Reshaping an antibody Fv against a copper-transporting ATPase

A lone histidine stands on a helix of this target, one turn beyond a pair of cysteines, with a lysine on one side and acidic residues on the other. The target comes from a copper-transporting P-type ATPase of Bacillota, and the binder is an antibody Fv. All structures and effects on binding described here are computed, and none has been tested by experiment.

Target sequence: MLKKILIEGMSCNKCVAHVKEALEELKDAKSIEVNLQEKYAKVDTTSDDEEIKEKIDDAGYDVISIDNL

Starting design: VH: QVQLVESGGGVVRPGRSLRLSCAASGFDLDLRSMNWVRQAPGKGLEWVAYINDFTNEPYYRDSVKGRFTISRDDSKNTLYLQMNSLRTEDTAVYYCARNYRKGSPFYIYFGDFDVWGLGTTVTVSS VL: DIVMTQSPLSLSVTPGEPASISCRSSQSLLNSKGKNSLDWYLQKPGHSPQLLIYLASKRFSGVPDRFSGSGSGTEYTLKISRVEAEDVGVYYCMQGLQVPPTFGQGTKLEIK

Backbone model:
Amino acid sequence: MLKKILIEGMSCNKCVAHVKEALEELKDAKSIEVNLQEKYAKVDTTSDDEEIKEKIDDAGYDVISIDNL
Amino acid sequence: QVQLVESGGGVVRPGRSLRLSCAASGFDLDLRSMNWVRQAPGKGLEWVAYINDFTNEPYYRDSVKGRFTISRDDSKNTLYLQMNSLRTEDTAVYYCARNYRKGSPFYIYFGDFDVWGLGTTVTVSS
Amino acid sequence: DIVMTQSPLSLSVTPGEPASISCRSSQSLLNSKGKNSLDWYLQKPGHSPQLLIYLASKRFSGVPDRFSGSGSGTEYTLKISRVEAEDVGVYYCMQGLQVPPTFGQGTKLEIK
Repeated sequence: MLKKILIEGMSCNKCVAHVKEALEELKDAKSIEVNLQEKYAKVDTTSDDEEIKEKIDDAGYDVISIDNL
Repeated sequence: QVQLVESGGGVVRPGRSLRLSCAASGFDLDLRSMNWVRQAPGKGLEWVAYINDFTNEPYYRDSVKGRFTISRDDSKNTLYLQMNSLRTEDTAVYYCARNYRKGSPFYIYFGDFDVWGLGTTVTVSS
Repeated sequence: DIVMTQSPLSLSVTPGEPASISCRSSQSLLNSKGKNSLDWYLQKPGHSPQLLIYLASKRFSGVPDRFSGSGSGTEYTLKISRVEAEDVGVYYCMQGLQVPPTFGQGTKLEIK
């Protein structure tokens, strides 16, 4: 399912790379997009929202919201 | 597959230098904070040095400050430990270790070593 | 430096029975985000250490669910619900709150 994730704490290009790497670890992850300027990421994954939050938290950032697209 | 392989250990006399290398594969070294951890023969684990993935700011245990330098070459995906003025108490197996939780500009983590190398042995004896 | 004290230092366990290892820190390991900065590692004979538990209670990927961590502040416990032969080795706790990160002395787990 395609998810849009609002993320707090992304302030630089390395932050974008950290988030992208974390999302690549999700189950069946594809179509990963990370947008620094708008502070969001998108991923198509079979992982649930709790798993997504955990991966982003472990990457050092905070999830504001997760929406299904 | 994610892997760390150390090299550069050896037998040297006190006061000499060695340079340890840790070749990383399966991940981008630039995206992870890295550590050196050592284990003297028959002893427990002892953290040695850390390098931050954002700032490249190094941290050292007090007993090695001024003698050891942690660095990395992102183009070679390799971590280094330059060890100068070696002492007998530096004798140990040296591991490189990767932090699992990625750093951010706001948070520094000093643990969660999810990948360890096989170790390289340093022996300092007269 | 934060001192990490493990007990027991040695443990002999019959296969299939539970095991429990304690770790105490000289000061609280609670960080500014409300997380306990405590890891558990296993070093099997002849091998590099491996991460079992991070943030006191989070089981690292691929670690069997018979391993669990608990505790907060200055007192932490690693439990193995049913010990297996592959669990032999030395267990270390480590604090990651501040420099230098510091390990406990280790607990050697043996079968029988």

Residues are numbered sequentially along each chain. At the start, heavy CDR-H1 and CDR-H2 gather around target Lys14 and His18, while CDR-H3 reaches from Cys15 across to Asp58 and Tyr61. The light chain faces an acidic edge formed by target Glu54, Asp57, Asp58 and Asp62. Each trial makes one or more swaps in the parent sequence, meaning the best design so far, and is compared with it.

Trial 1, heavy F54H + R101I + G103D + Y109A, ranks lower. In the parent, heavy Phe54 lies against target Cys12, Lys14, Cys15 and His18, heavy Arg101 rests on target Asp58, and the backbone of heavy Gly103 hydrogen-bonds to target His18. Heavy Tyr109 only grazes target Gly60. The variant cannot be placed reliably. Lost packing or crowding at the former glycine could be responsible, but no swap can be singled out.

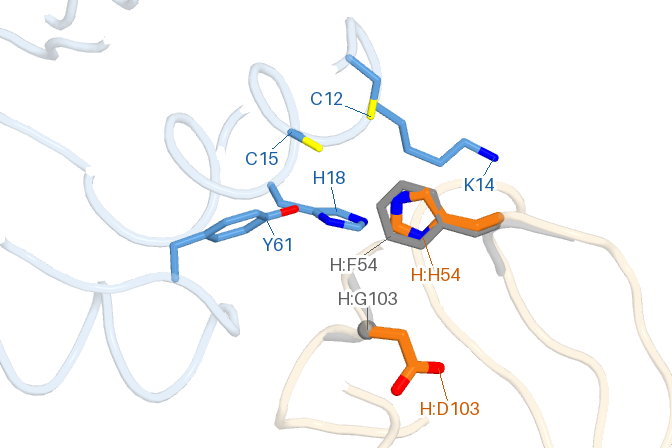
Heavy F54H + G103D near target Cys12, Lys14, Cys15, His18 and Tyr61, with old side chains gray, new ones orange and target residues blue. Here and below, any dashes link polar atoms that lie close in one sampled model; some don't hold up in repeat predictions, and the text doesn't count them.

Trial 2 makes heavy F106D, and predicted binding is essentially unchanged. This CDR-H3 phenylalanine just brushes target Ser11, and the aspartate finds no lasting partner. The ring appears to contribute little, and the parent sequence stays.

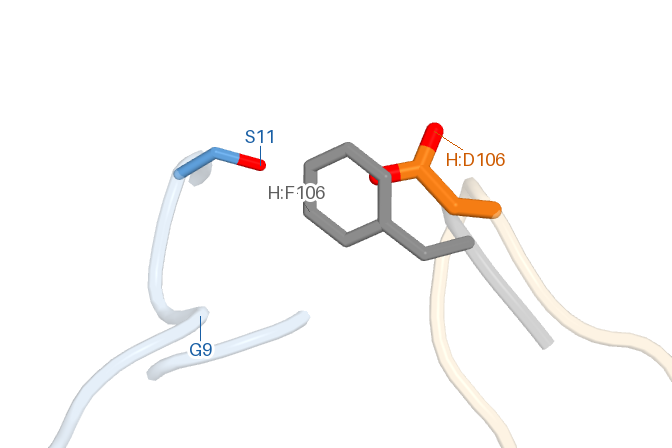
Heavy F106D beside target Gly9 and Ser11.

In trial 3, heavy R32L + G103L + F106L + Y109H, the predicted effect is negative. Heavy Arg32 in CDR-H1 forms salt bridges with target Glu21 and Glu25, which leucine cannot do. Another leucine adds bulk at heavy Gly103, where the backbone approaches target His18. Either might matter more than the swaps at the glancing positions, but there is no dependable model of the complex to check.

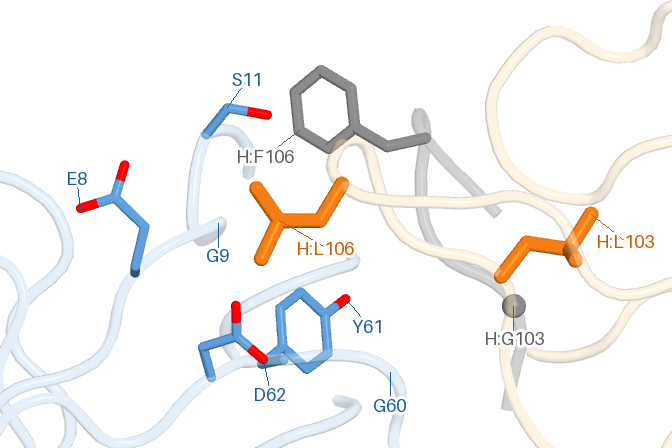
Heavy F106L + G103L with target Gly9, Ser11, Gly60 and Tyr61.

Trial 4, light N31D, ranks about level with the parent sequence. Neither side chain at this CDR-L1 position keeps in contact with the target, so the added charge probably has little to act on. The swap is not kept.

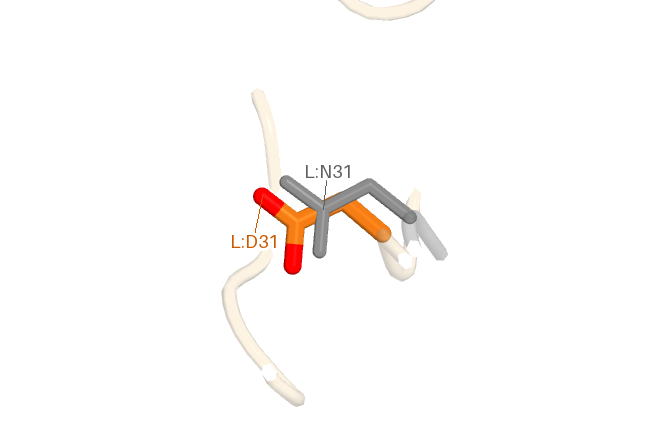
Light N31D, with no target residue close enough to be drawn.

With heavy Y100F + K102R + F106G in trial 5, predicted binding is about the same. Heavy Phe100 still leans on target Asp58 but lacks the hydroxyl that bonded to it. Heavy Arg102 keeps the lysine's salt bridge to target Glu21 and also reaches Glu25, while heavy Gly106 makes no stable contact. The changes may each be minor or may cancel, and none is carried forward.

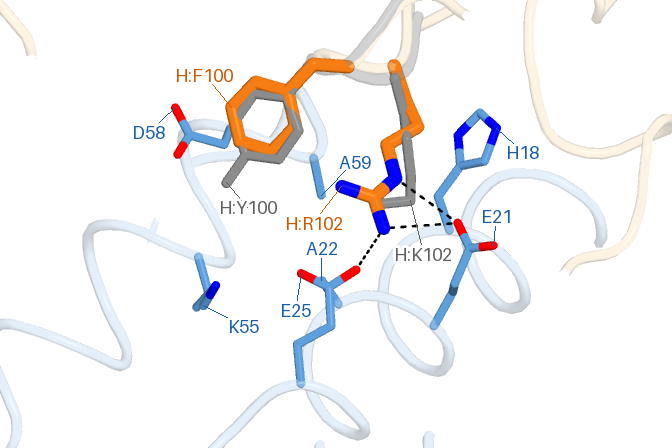
Heavy K102R + Y100F among target His18, Glu21, Glu25, Asp58 and Ala59.

Trial 6, heavy D30Q + Y100E + K102Y + light Y54H, ranks far lower. The swaps remove the charges that pair heavy Asp30 with target Lys14 and heavy Lys102 with target Glu21. They also replace heavy Tyr100 and light Tyr54, which hydrogen-bond to target Asp58, in one case with an acid. No reliable pose emerges, but lost salt bridges and repulsion near Asp58 are plausible causes.

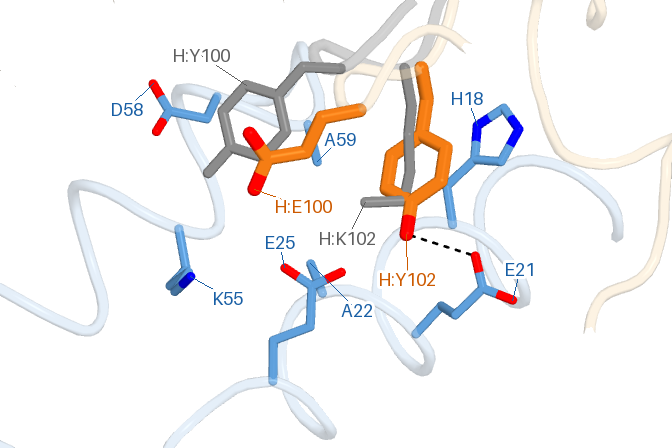
Heavy K102Y + Y100E with target His18, Glu21, Asp58 and Ala59.

Heavy S104Y, in trial 7, has a neutral predicted effect. The tyrosine sits against target Tyr61 as the serine does, while the backbone hydrogen bond between heavy Lys102 and target Asp58 disappears. Extra bulk here in CDR-H3 brings no evident net gain, so the starting design remains the parent.

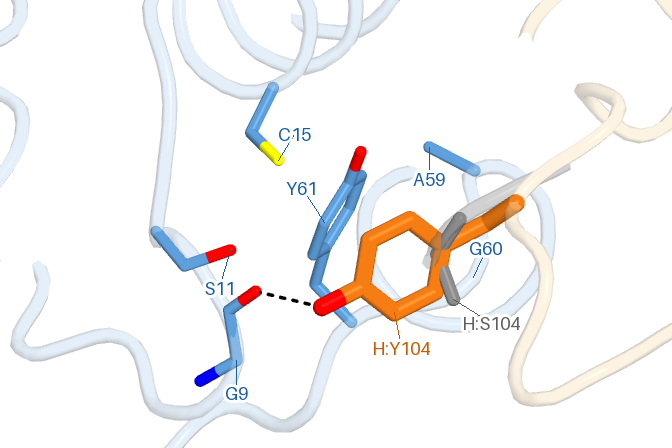
Heavy S104Y near target Gly9, Ser11, Cys15 and Tyr61.

Trial 8 makes heavy D53E + Y100F + F106D, and predicted binding is improved. In CDR-H2, Glu53 keeps the aspartate's hydrogen bonds to target Lys14 and His18 and, being a methylene longer, also lies against the histidine. Heavy Phe100 gives up the hydrogen bond to target Asp58, and heavy Asp106 has no steady partner. Nearby, the backbone of heavy Gly103 gains bonds to target Ala59 and Tyr61, and heavy Pro105 meets target Cys12. Backbone bonds from heavy Leu31 to target His18 and from heavy Lys102 to target Asp58 are lost.

Because Y100F and F106D have both appeared in neutral trials, D53E is a reasonable suspect, though it is not tested alone and the combination may matter. All three swaps enter the parent sequence.

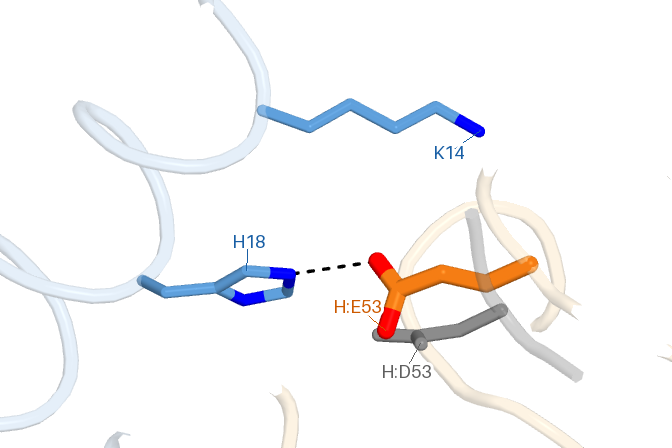
Heavy D53E beside target Lys14 and His18.

For trial 9, heavy L31E, the predicted effect is negative. The CDR-H1 leucine rests against target Lys14, whereas the glutamate loses that contact and brings its charge close to target Glu21. The salt bridge from heavy Asp30 to Lys14 also goes, as does the packing of heavy Glu53 on target His18. In this background, the swap seems to trade useful contact for repulsion.

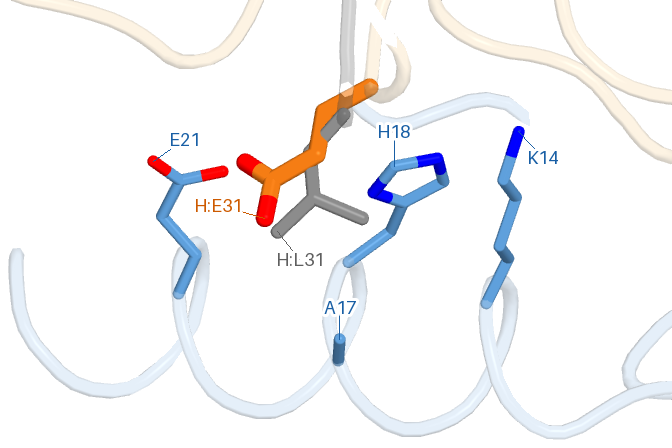
Heavy L31E with target Lys14, Ala17, His18 and Glu21.

Trial 10 makes heavy E53I, and predicted binding is reduced. Isoleucine retains the backbone bond to target Lys14 and presses against that residue, but it cannot hydrogen-bond to His18. Heavy Asp30 loses its salt bridge, and contacts gained elsewhere do not make up the difference. This suggests that heavy position 53 is better served by a polar partner for the histidine, and Glu53 stays.

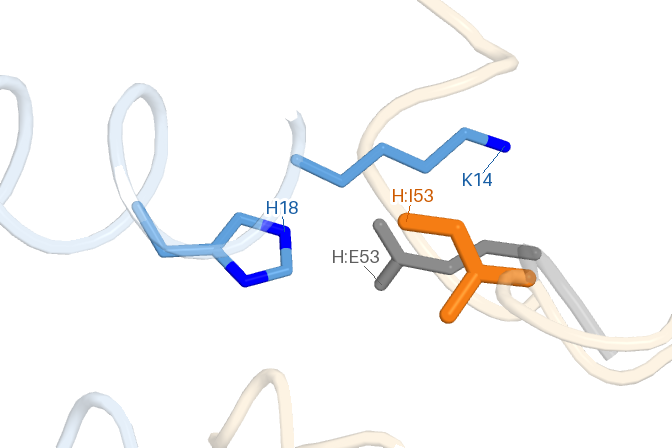
Heavy E53I next to target Lys14 and His18.

Trial 11, light G96S, ranks higher. Neither residue at this CDR-L3 position touches the target consistently, and the model actually loses the salt bridges from heavy Lys102 to target Glu21 and from light Lys35 to target Asp57. The contacts do not explain the gain. Light Ser96 joins the parent sequence.

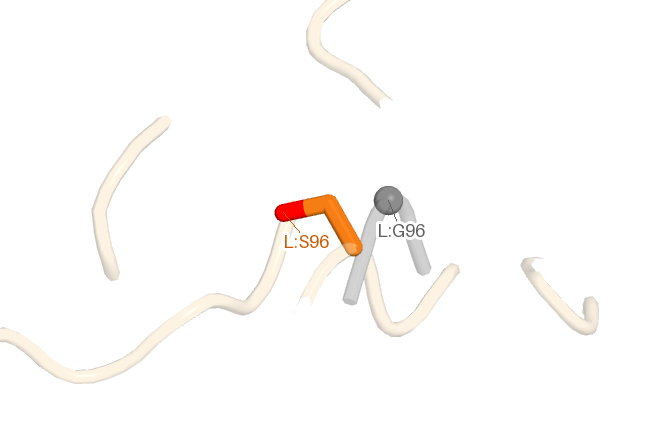
Light G96S, with no target residue within drawing distance.

In trial 12, heavy L31E + light N31D + N36Y + Y54R, the predicted effect is positive. At light framework position 54, arginine replaces the tyrosine's hydrogen bond and packing with a salt bridge to target Asp58, a natural match for this acidic edge. Light Asp31 and Tyr36 make no lasting contact. Heavy Glu31 again sits near target Glu21, and heavy Asp30 again loses its salt bridge to target Lys14, but now heavy Glu53 packs against that lysine and pairs with its charge. Heavy Arg101 also reaches target Gly60, while light Lys33 loses its bond to that glycine.

All four swaps are carried forward. Since L31E alone ranks lower in an earlier parent, it may be a cost that the others outweigh, or it may behave differently in their company.

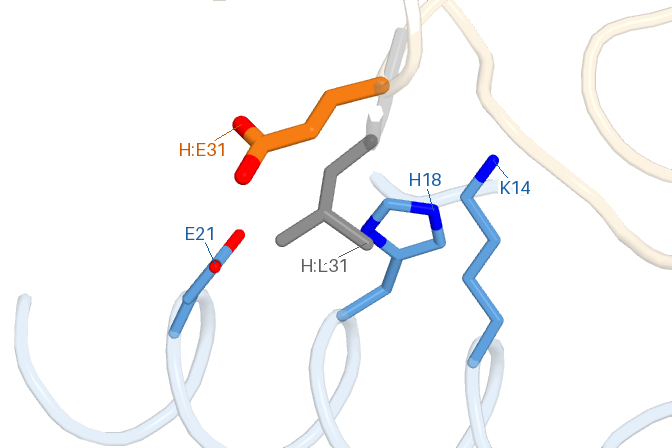
Heavy L31E near target Lys14, His18 and Glu21.

Trial 13, heavy E31L + F100Y + light R54Y + V99I, ranks lower. Heavy Leu31 settles against target Lys14 and His18, both restored tyrosines hydrogen-bond to target Asp58, and heavy Asp30 regains its salt bridge. Light Ile99 has no stable contact. Against that, the charge pairs of light Arg54 with Asp58 and heavy Glu53 with Lys14 are gone. They may be worth more than the restored contacts, although the swaps are not separated. The parent sequence stands.

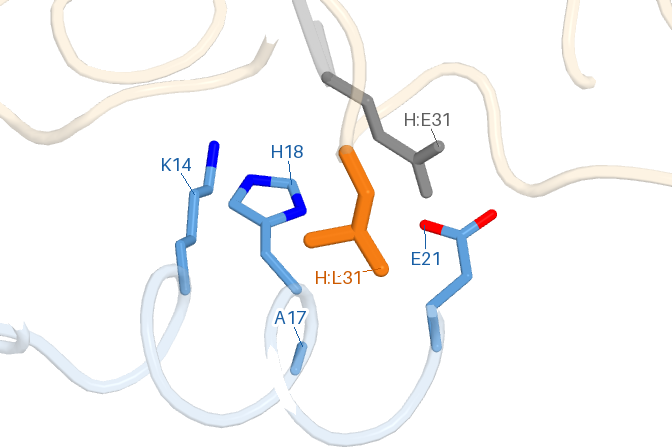
Heavy E31L with target Lys14, Ala17, His18 and Glu21.

With heavy R101E in trial 14, predicted binding is sharply reduced. The CDR-H3 arginine lies along target Asp58 and Gly60, and the glutamate variant has no trustworthy pose. This single swap locates the loss at one position. The likely reason is that a negative charge now faces target Asp57 and Asp58, though losing the arginine's packing may contribute.

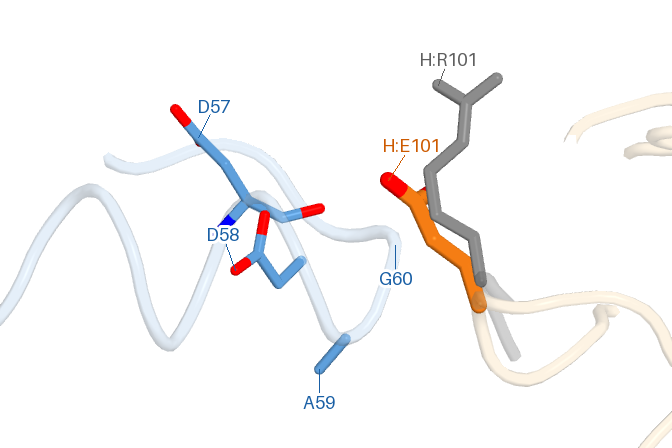
Heavy R101E, laid onto the parent's pose, with target Asp57, Asp58, Ala59 and Gly60.

Trial 15 makes heavy F54I + R101S + K102T + S104I, and the predicted effect is strongly negative. In the parent, heavy Phe54 covers target Cys12, Lys14 and His18, heavy Lys102 again pairs with target Glu21, and heavy Ser104 hydrogen-bonds to target Gly9 and Ser11. The swaps take away the ring, the serine hydroxyl and the positive charges at heavy 101 and 102 all at once. The variant cannot be positioned with confidence, and each swap's share is unknown.

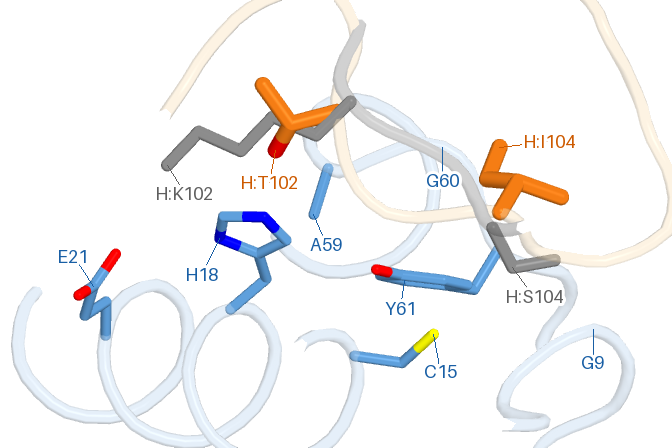
Heavy K102T + S104I, laid onto the parent's pose, with target Gly9, His18, Glu21, Ala59 and Tyr61.

The best design overall comes from trial 12. It carries heavy L31E + D53E + Y100F + F106D and light N31D + N36Y + Y54R + G96S. It ranks far higher than the start, and its interface is predicted with moderate confidence.

Final design: VH: QVQLVESGGGVVRPGRSLRLSCAASGFDLDERSMNWVRQAPGKGLEWVAYINEFTNEPYYRDSVKGRFTISRDDSKNTLYLQMNSLRTEDTAVYYCARNFRKGSPDYIYFGDFDVWGLGTTVTVSS VL: DIVMTQSPLSLSVTPGEPASISCRSSQSLLDSKGKYSLDWYLQKPGHSPQLLIRLASKRFSGVPDRFSGSGSGTEYTLKISRVEAEDVGVYYCMQSLQVPPTFGQGTKLEIK

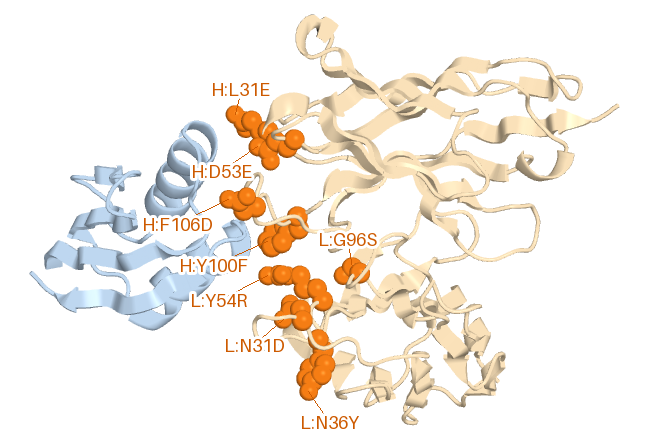
The whole final complex, with the target pale blue, the binder pale orange and side chains that differ from the start as orange spheres.

The predictions favor a binder that matches the site's charges region by region. At target Lys14 and His18, they favor glutamate at heavy 53, long and polar enough to engage both, with the ring of heavy Phe54 alongside. On the acidic surface they favor positive side chains: heavy Arg101 against target Asp58 and Gly60, heavy Lys102 toward Glu21, light Arg54 and Lys58 at Asp58, and light Lys33 at Asp62. Among these, single swaps support heavy Glu53 and Arg101, while the rest depend on combined swaps or modelled contacts.

In CDR-H3, the best design keeps an aromatic ring at heavy 100, glycine at 103 for a close backbone approach to target Ala59 and Tyr61, and tyrosines at 107 and 109 over target Gly60 to Asp62. Heavy 106 appears tolerant, and serine is preferred to glycine at light 96 for reasons that remain unclear. The predictions argue against an acid at heavy 101, isoleucine in place of the glutamate at heavy 53, and combinations that strip positive charge from the loop facing Glu21 and Asp58.